Interviewer: What surface does the binder cover on this target, a DUF3263 domain-containing protein from Williamsia?

The target sequence, possibly a single domain: MATSDTSAPVVSAAAVLAFGRRWSAYGGGPAEDIMVEFGWTSDRFFTELLQLLSTHPPGDLPAPVVASMIEVCRRRIWMGQ

The starting minibinder: SNESEDELLEKIRELPTGERGRRALRVLEELARRNRRAARRAGGDGELAARVARERRKLKRLMRAFIRKLEERLAAAAQ

Computed backbone of the complex, before any changes:
């Protein structure tokens, strides 16, 4: 039986969403803050956040906030190209 | 700053960071290895070499900003 013990902590969807919400009005957040919080590049972070918002948008976020966050994700992913 | 990717990675290894910092370090190390491989593949091709140089500068900027952010957090935690 596999326990919940993994060799590295799993980044939680809640943490990704909270960071995204906090930084949405400021263009999504600095890459260094993302690296500190998640150990991810900004491309990885915004791809993950976009996936979450597109498939399981949290019920406690107003629709305009979700739409704004999606727009930021798309812009940050495009900028990273 | 004129610090190399390897010098910046060494500074990161010296900071007390916990599991999140170890994960970040692994990613930054992988990106540095990717840049080294790309430099070898570019050889004397000026366009490819210029792209690699840009990528190396981007990674170093990220590493410096990351170090500064960690130092800020460590200083705040000591308060």
């Amino acid at each position: 039986m596999a326990t919940s013990d993994t060799s590295a902590p799993v980044v939680s969807a809640a943490a990704v969403l909270a960071f995204g919400r906090r930084w949405s009005a400021y263009g999504g957040g600095p890459a260094e803050d993302i690296m500190v919080e998640f150990g991810w590049t900004s491309d990885r972070f915004f791809t993950e956040l976009l996936q979450l918002l597109s498939t399981h948008p949290p019920g406690d976020l107003p629709a305009p906030v979700v739409a704004s966050m999606i727009e930021v994700c798309r812009r940050r992913i495009w900028m990273g190209q | 700053s004129n610090e190399s990717e390897d010098e910046l990675l060494e500074k990161i290894r010296e900071l007390p960071t916990g599991e999140r910092g170890r994960r970040a370090l692994r990613v930054l190390e992988e990106l540095a290895r990717r840049n080294r491989r790309a430099a070898r593949r570019a050889g004397g091709d000026g366009e490819l070499a210029a792209r690699v140089a840009r990528e190396r500068r981007k990674l170093k900027r990220l590493m410096r900003a990351f170090i500064r952010k960690l130092e800020e957090r460590l200083a705040a935690a000591a308060q």

Designer: It covers a short target helix where hydrophobic M35 and V36 lie among acidic E32, D33 and E37, along with a loop at P9. From the binder's helix 2, A24 and L28 rest on M35. From its helix 3, F66 spans M35 and V36, while K69 and R73 form salt bridges with D33 and E37. Every structure and effect on binding here is computed, not measured.

Interviewer: What happens in the first step, with E19→Q and A24→I in helix 2?

Designer: Predicted affinity falls sharply. The binder's E19 originally lies against target P9, and its A24 against M35, but the variant has no reliable placement. Branched isoleucine may crowd a space that suits alanine, though its effect can't be separated from the loss of glutamate's charge.

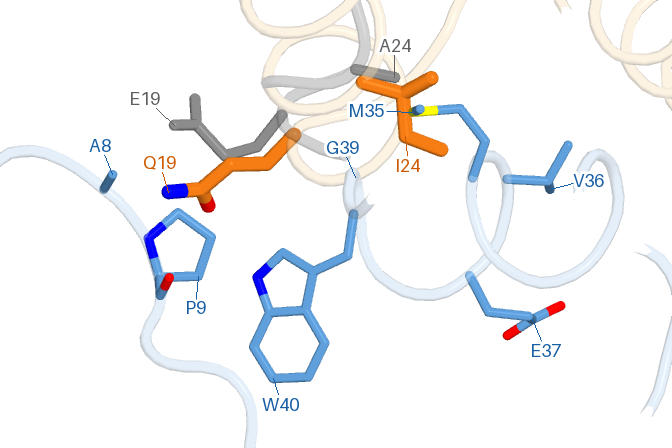
E19→Q and A24→I overlaid on the earlier pose, with old side chains gray, new ones orange and target residues, including P9 and M35, blue. Throughout, dashed lines are the polar contacts of just the one model drawn; the text goes by what most predictions agree on, which may be fewer bonds.

Interviewer: And L28→R, farther along that helix?

Designer: It is predicted to be very damaging. Leucine gives target M35 a hydrophobic partner, and with arginine no convincing complex emerges. Burying a charge beside methionine is probably costly.

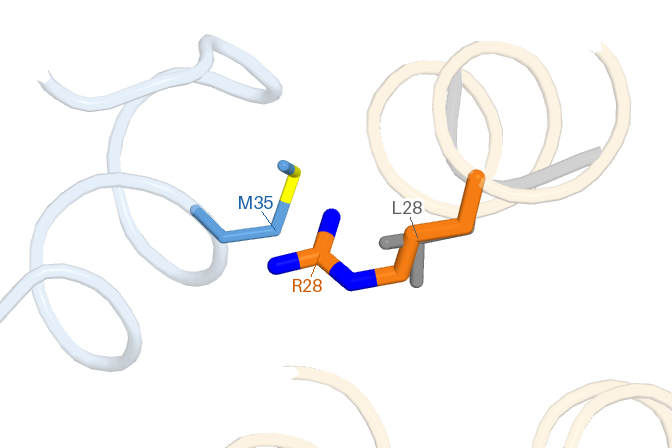
L28→R overlaid on the earlier pose, beside target M35.

Interviewer: What does R23→M do, also in helix 2?

Designer: This substitution is predicted to diminish binding. Arginine hydrogen-bonds to the backbone of target F38, whereas methionine leans on P9. That nonpolar contact apparently doesn't repay the loss of a polar group, so the starting design stays.

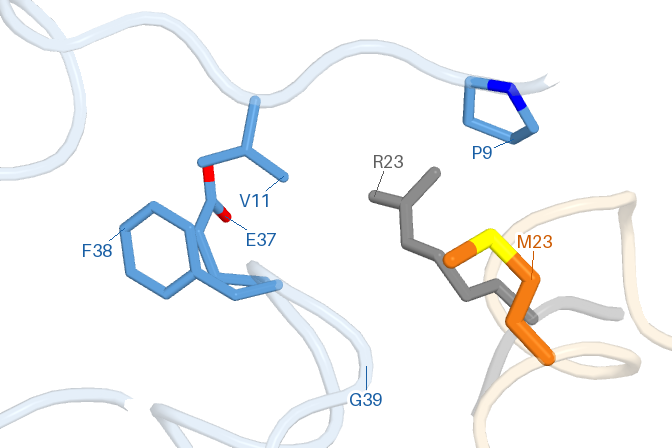
R23→M near target P9, F38 and G39.

Interviewer: What about R23→Q?

Designer: Predicted affinity rises, making this the best design so far. Glutamine also gives up the bond to target F38, but settles against both P9 and G39. The binder's R20 meanwhile trades its salt bridge with target E37 for contact with F38. A shorter, neutral, polar side chain may suit this stretch of target backbone.

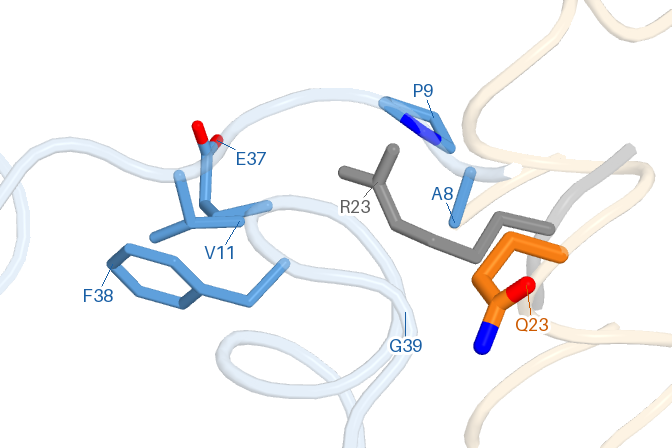
R23→Q near target P9, E37, F38 and G39.

Interviewer: With Q23 carried forward, how do Q23→L and K69→N fare?

Designer: Together they are predicted to diminish binding greatly. Leucine replaces the amide beside target P9 and G39, and asparagine removes the helix 3 lysine that pairs with target D33 and touches V36. No trustworthy pose remains, and either change could be responsible.

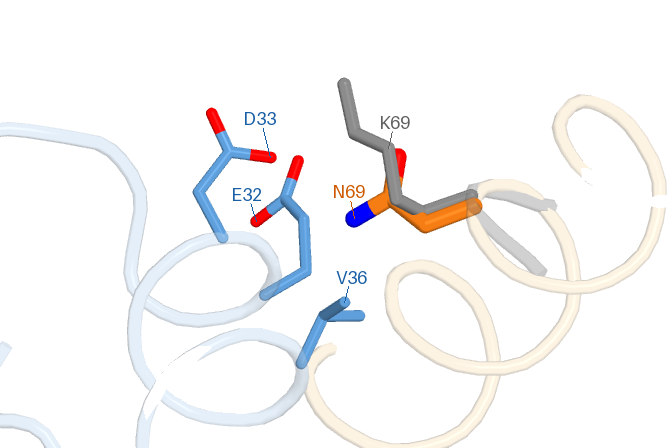
K69→N overlaid on the earlier pose, near target E32, D33 and V36.

Interviewer: What comes of E19→Y in helix 2?

Designer: Predicted affinity falls. Tyrosine keeps glutamate's contact with target P9 and reaches A8 too, but the binder's Q23 loses touch with P9. The ring may compete with its neighbor for the same loop.

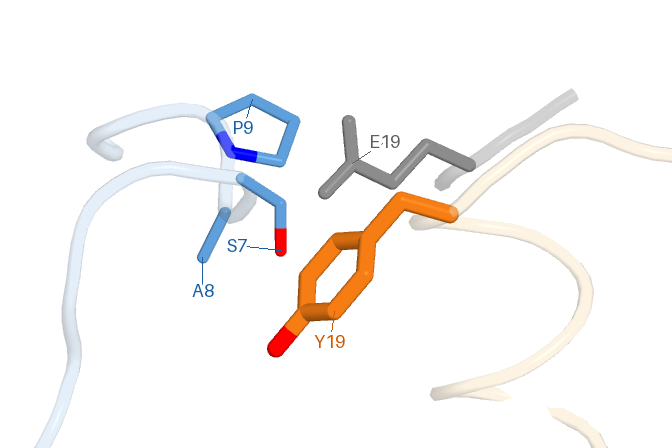
E19→Y beside target S7, A8 and P9.

Interviewer: And A24→H by itself?

Designer: That is predicted to be severely damaging. Alanine's methyl group sits against target M35, and with histidine the binder can't be placed with confidence. As the only substitution here, it suggests that this spot has little room for a bulky, polar ring.

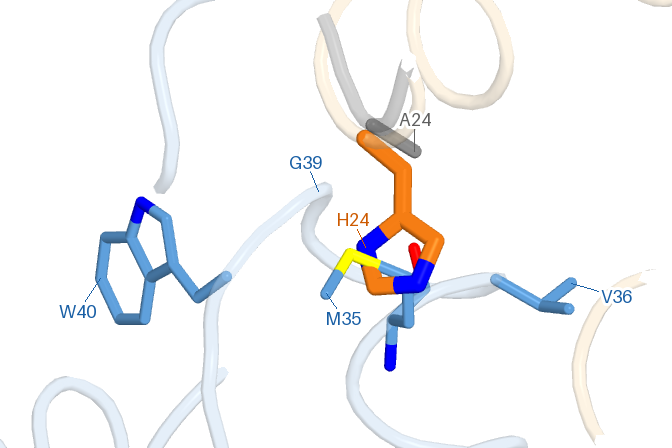
A24→H overlaid on the earlier pose, near target M35, V36, G39 and W40.

Interviewer: How does the step combining A65→G and L70→R in helix 3 turn out?

Designer: The pair is predicted to boost binding, and both join Q23 in the best design so far. Glycine loses most of alanine's contact with target E32, while arginine still lies against V36 as leucine does. Elsewhere, binder Q23 gains a hydrogen bond to the target's G39 backbone, binder L62 reaches M35, and binder K69 shifts its packing from V36 to D33. Glycine might let the helix settle differently, and arginine's charge might suit the acidic surface, but neither can be credited alone.

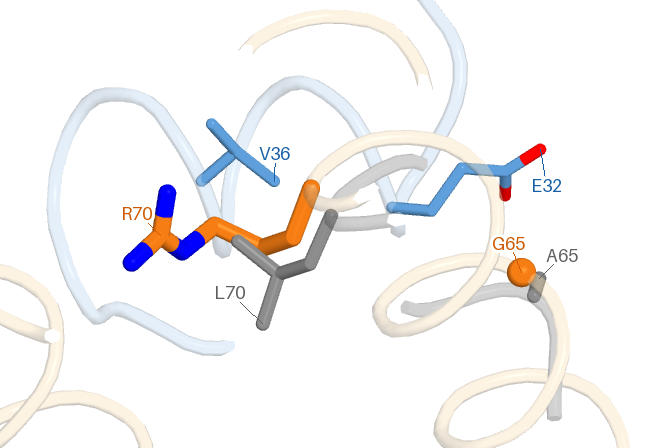
A65→G and L70→R with target E32 and V36.

Interviewer: In that setting, what does the reversal Q23→R do?

Designer: It is predicted to diminish binding. Arginine still touches target G39, but the backbone hydrogen bond moves from G39 to F38, and the binder's R20 comes away from F38. In both comparisons with arginine, glutamine goes with R20 resting on F38, so it may help partly by accommodating that neighbor.

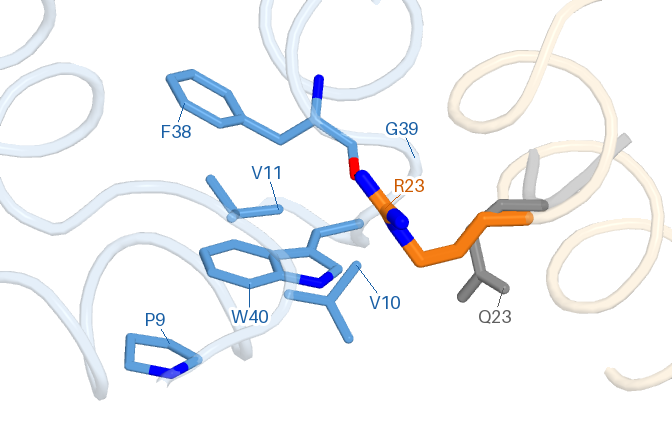
Q23→R near target P9, F38 and G39.

Interviewer: What about F66→Y in helix 3?

Designer: It is predicted to be tolerated, with no clear gain, so F66 stays. Either ring covers target M35 and V36, although the binder's L62 loses its contact with M35. The aromatic face seems to matter more than the added hydroxyl.

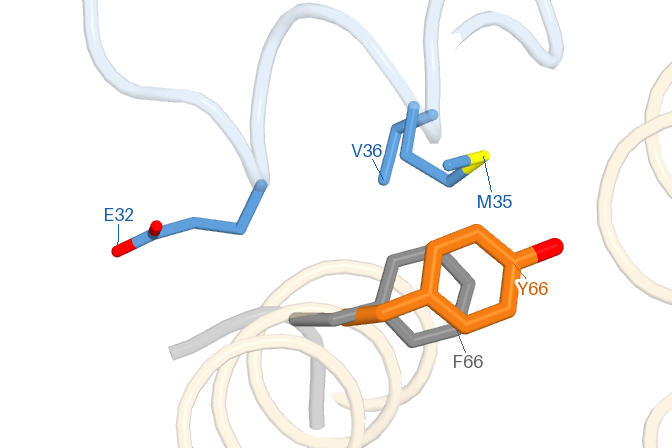
F66→Y with target E32, M35 and V36.

Interviewer: Suppose helix 2 takes A24→N and L28→Q together?

Designer: Predicted affinity falls steeply. The nonpolar side chains meeting target M35 become amides, and no dependable binding arrangement is found. Amides are costly to bury without hydrogen-bond partners, which may explain it, though each one's share is unknown.

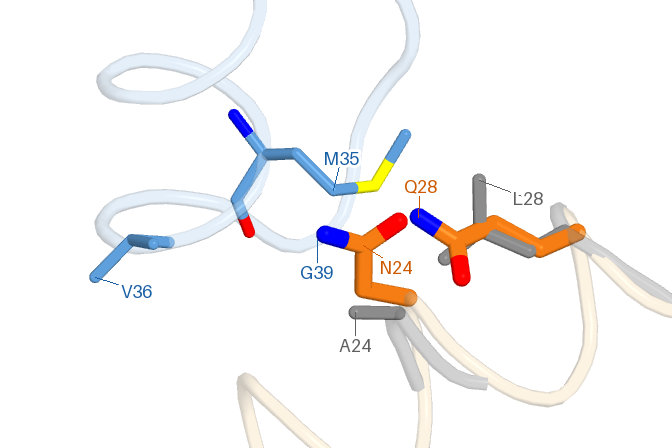
A24→N and L28→Q overlaid on the earlier pose, near target M35, V36 and G39.

Interviewer: And V27→T with L28→F, in the same helix?

Designer: Predicted affinity holds about level, and neither is kept. Phenylalanine meets target M35 as leucine does, suggesting room for a larger hydrophobic group. Valine only grazes target M35, G39 and T41, whereas threonine presses on M35 and hydrogen-bonds to the G39 backbone. Binder L31 also reaches target T41, but binder Q23 loses its bond to G39 and binder L62 leaves M35, so the changes may cancel.

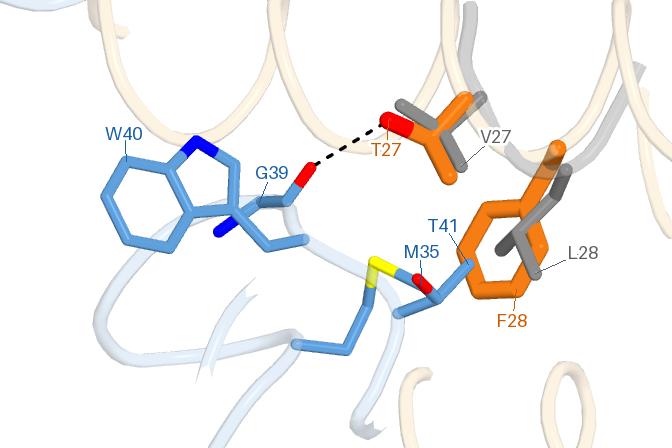
V27→T and L28→F near target M35, G39 and T41.

Interviewer: What if V27→T comes with F66→Y instead?

Designer: This pair is predicted to be neutral too, leaving the best design so far unchanged. Tyrosine preserves the ring's contacts with target M35 and V36, and threonine again engages M35 and G39. Binder R20 gains a salt bridge with target E37 and binder L31 meets T41, while Q23's hydrogen bond to target G39 goes. The added contacts bring no evident advantage.

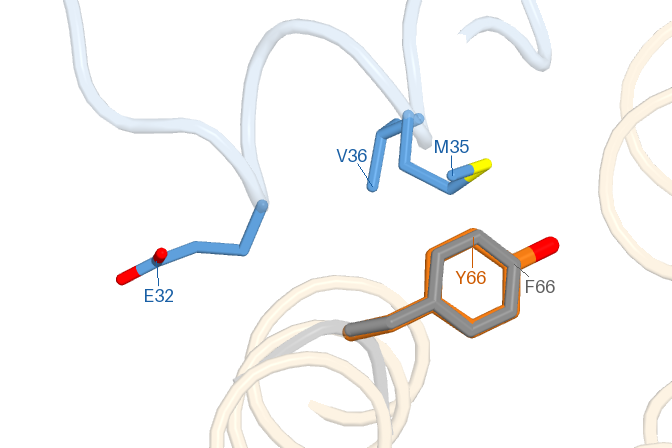
F66→Y beside target E32, M35 and V36.

Interviewer: How about V27→P with K69→R?

Designer: They are predicted to be highly damaging. Proline sits more closely than valine on target M35 and G39, but arginine merely brushes P30, E32 and D33, without lysine's salt bridge to D33. The binder shifts: its L31 meets target T41 and its K58 pairs with D43, while its E19 leaves P9 and its R20 leaves E37 and F38. Proline may distort helix 2, so this step doesn't show whether arginine alone would work.

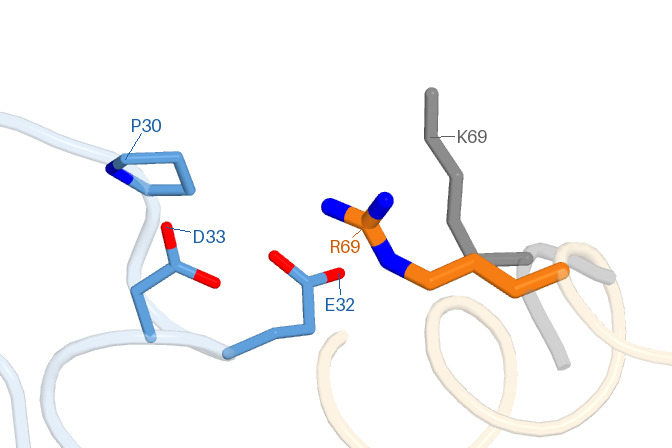
K69→R near target P30, E32 and D33, with the old binder overlaid on the new pose.

Interviewer: What follows from K69→S and R73→M in helix 3?

Designer: There is a large fall in predicted affinity. The original side chains form salt bridges with target D33 and E37 and also touch E32 and V36. Both replacements are uncharged, and the binder's position becomes uncertain. Lost attraction to the acidic helix is a likely cause, though neither substitution is isolated.

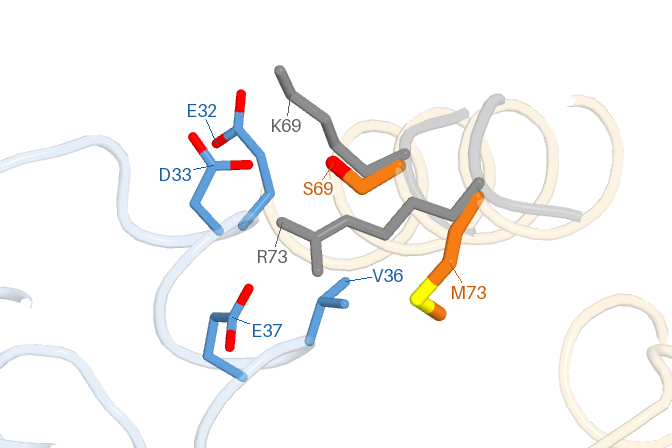
K69→S and R73→M overlaid on the earlier pose, near target E32, D33, V36 and E37.

Interviewer: And R34→E in the binder's helix 2?

Designer: The charge reversal is predicted to be tolerated, but isn't carried forward. Neither side chain makes lasting contact with the target, which probably explains the indifference. Binder R20 picks up a hydrogen bond to the target's V10 backbone, without apparent benefit.

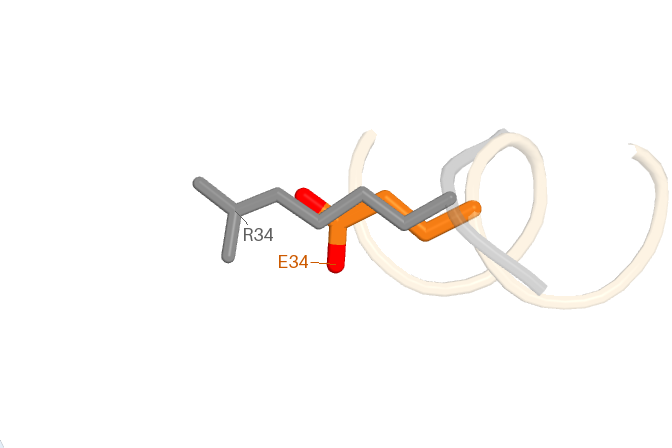
R34→E, with no target residue near enough to be drawn.

Interviewer: What does V27→T do alone?

Designer: Predicted affinity is essentially unchanged, so valine stays. Threonine turns glancing contacts into packing against target M35 and a hydrogen bond to the G39 backbone, and binder L31 reaches T41. As in each step with this substitution, binder Q23 loses its own bond to G39. Threonine appears to take over an interaction the binder already has.

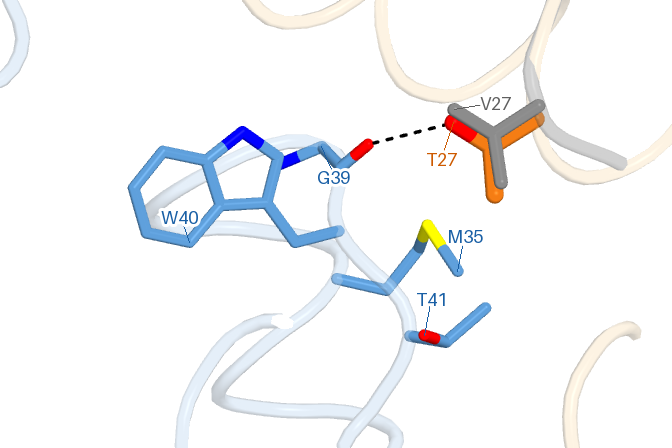
V27→T near target M35, G39, W40 and T41.

Interviewer: How do R20→N and A24→Y fare in helix 2?

Designer: They are predicted to diminish binding drastically. Binder R20 lies along target E37 and F38 and hydrogen-bonds to the E37 backbone, while binder A24 tucks against M35. The variant yields no credible pose. An oversized tyrosine would fit the other results at position 24, but asparagine's shorter reach could contribute too.

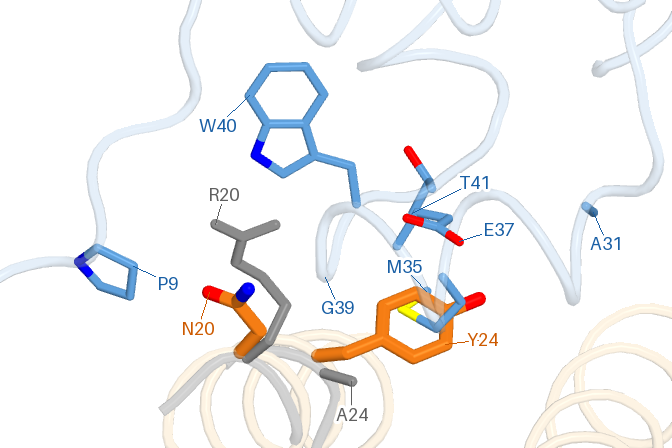
R20→N and A24→Y overlaid on the earlier pose, near target P9, M35, E37 and G39.

Interviewer: Which design comes out best overall?

Designer: The one carrying R23→Q, A65→G and L70→R. Its predicted binding is far better than the starting design's, and its interface is modelled with confidence.

Its sequence: SNESEDELLEKIRELPTGERGRQALRVLEELARRNRRAARRAGGDGELAARVARERRKLKRLMRGFIRKREERLAAAAQ

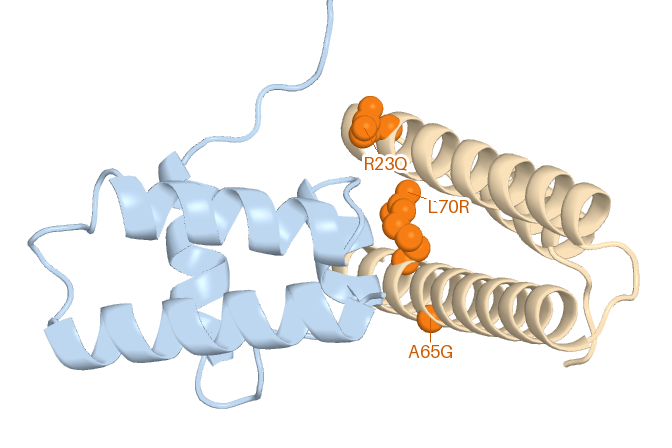
The whole final complex, with the target pale blue, the binder pale orange and the R23→Q, A65→G and L70→R positions as orange spheres.

Interviewer: So what does this target want from a binder?

Designer: The predictions favor a hydrophobic cover for target M35 and V36, supplied by binder A24, L28, L62 and F66. Position 24 appears to need a very small side chain, while 28 accepts leucine or phenylalanine, and 66 phenylalanine or tyrosine.

Around that patch, they favor long, positively charged side chains. Binder K69 and R73 pair with target D33 and E37, and binder R20 lies along E37 and F38. Arginine at 70 is favored together with glycine at 65. Toward the target's loops, glutamine at binder position 23 bonds to the G39 backbone and is preferred to arginine or methionine, and glutamate at 19 is preferred to tyrosine beside P9.

They argue against bulk at binder position 24 and a positive charge at 28. Less certainly, because those substitutions come in pairs, they also argue against proline at 27, amides facing target M35, and stripping the charges from binder positions 69 and 73.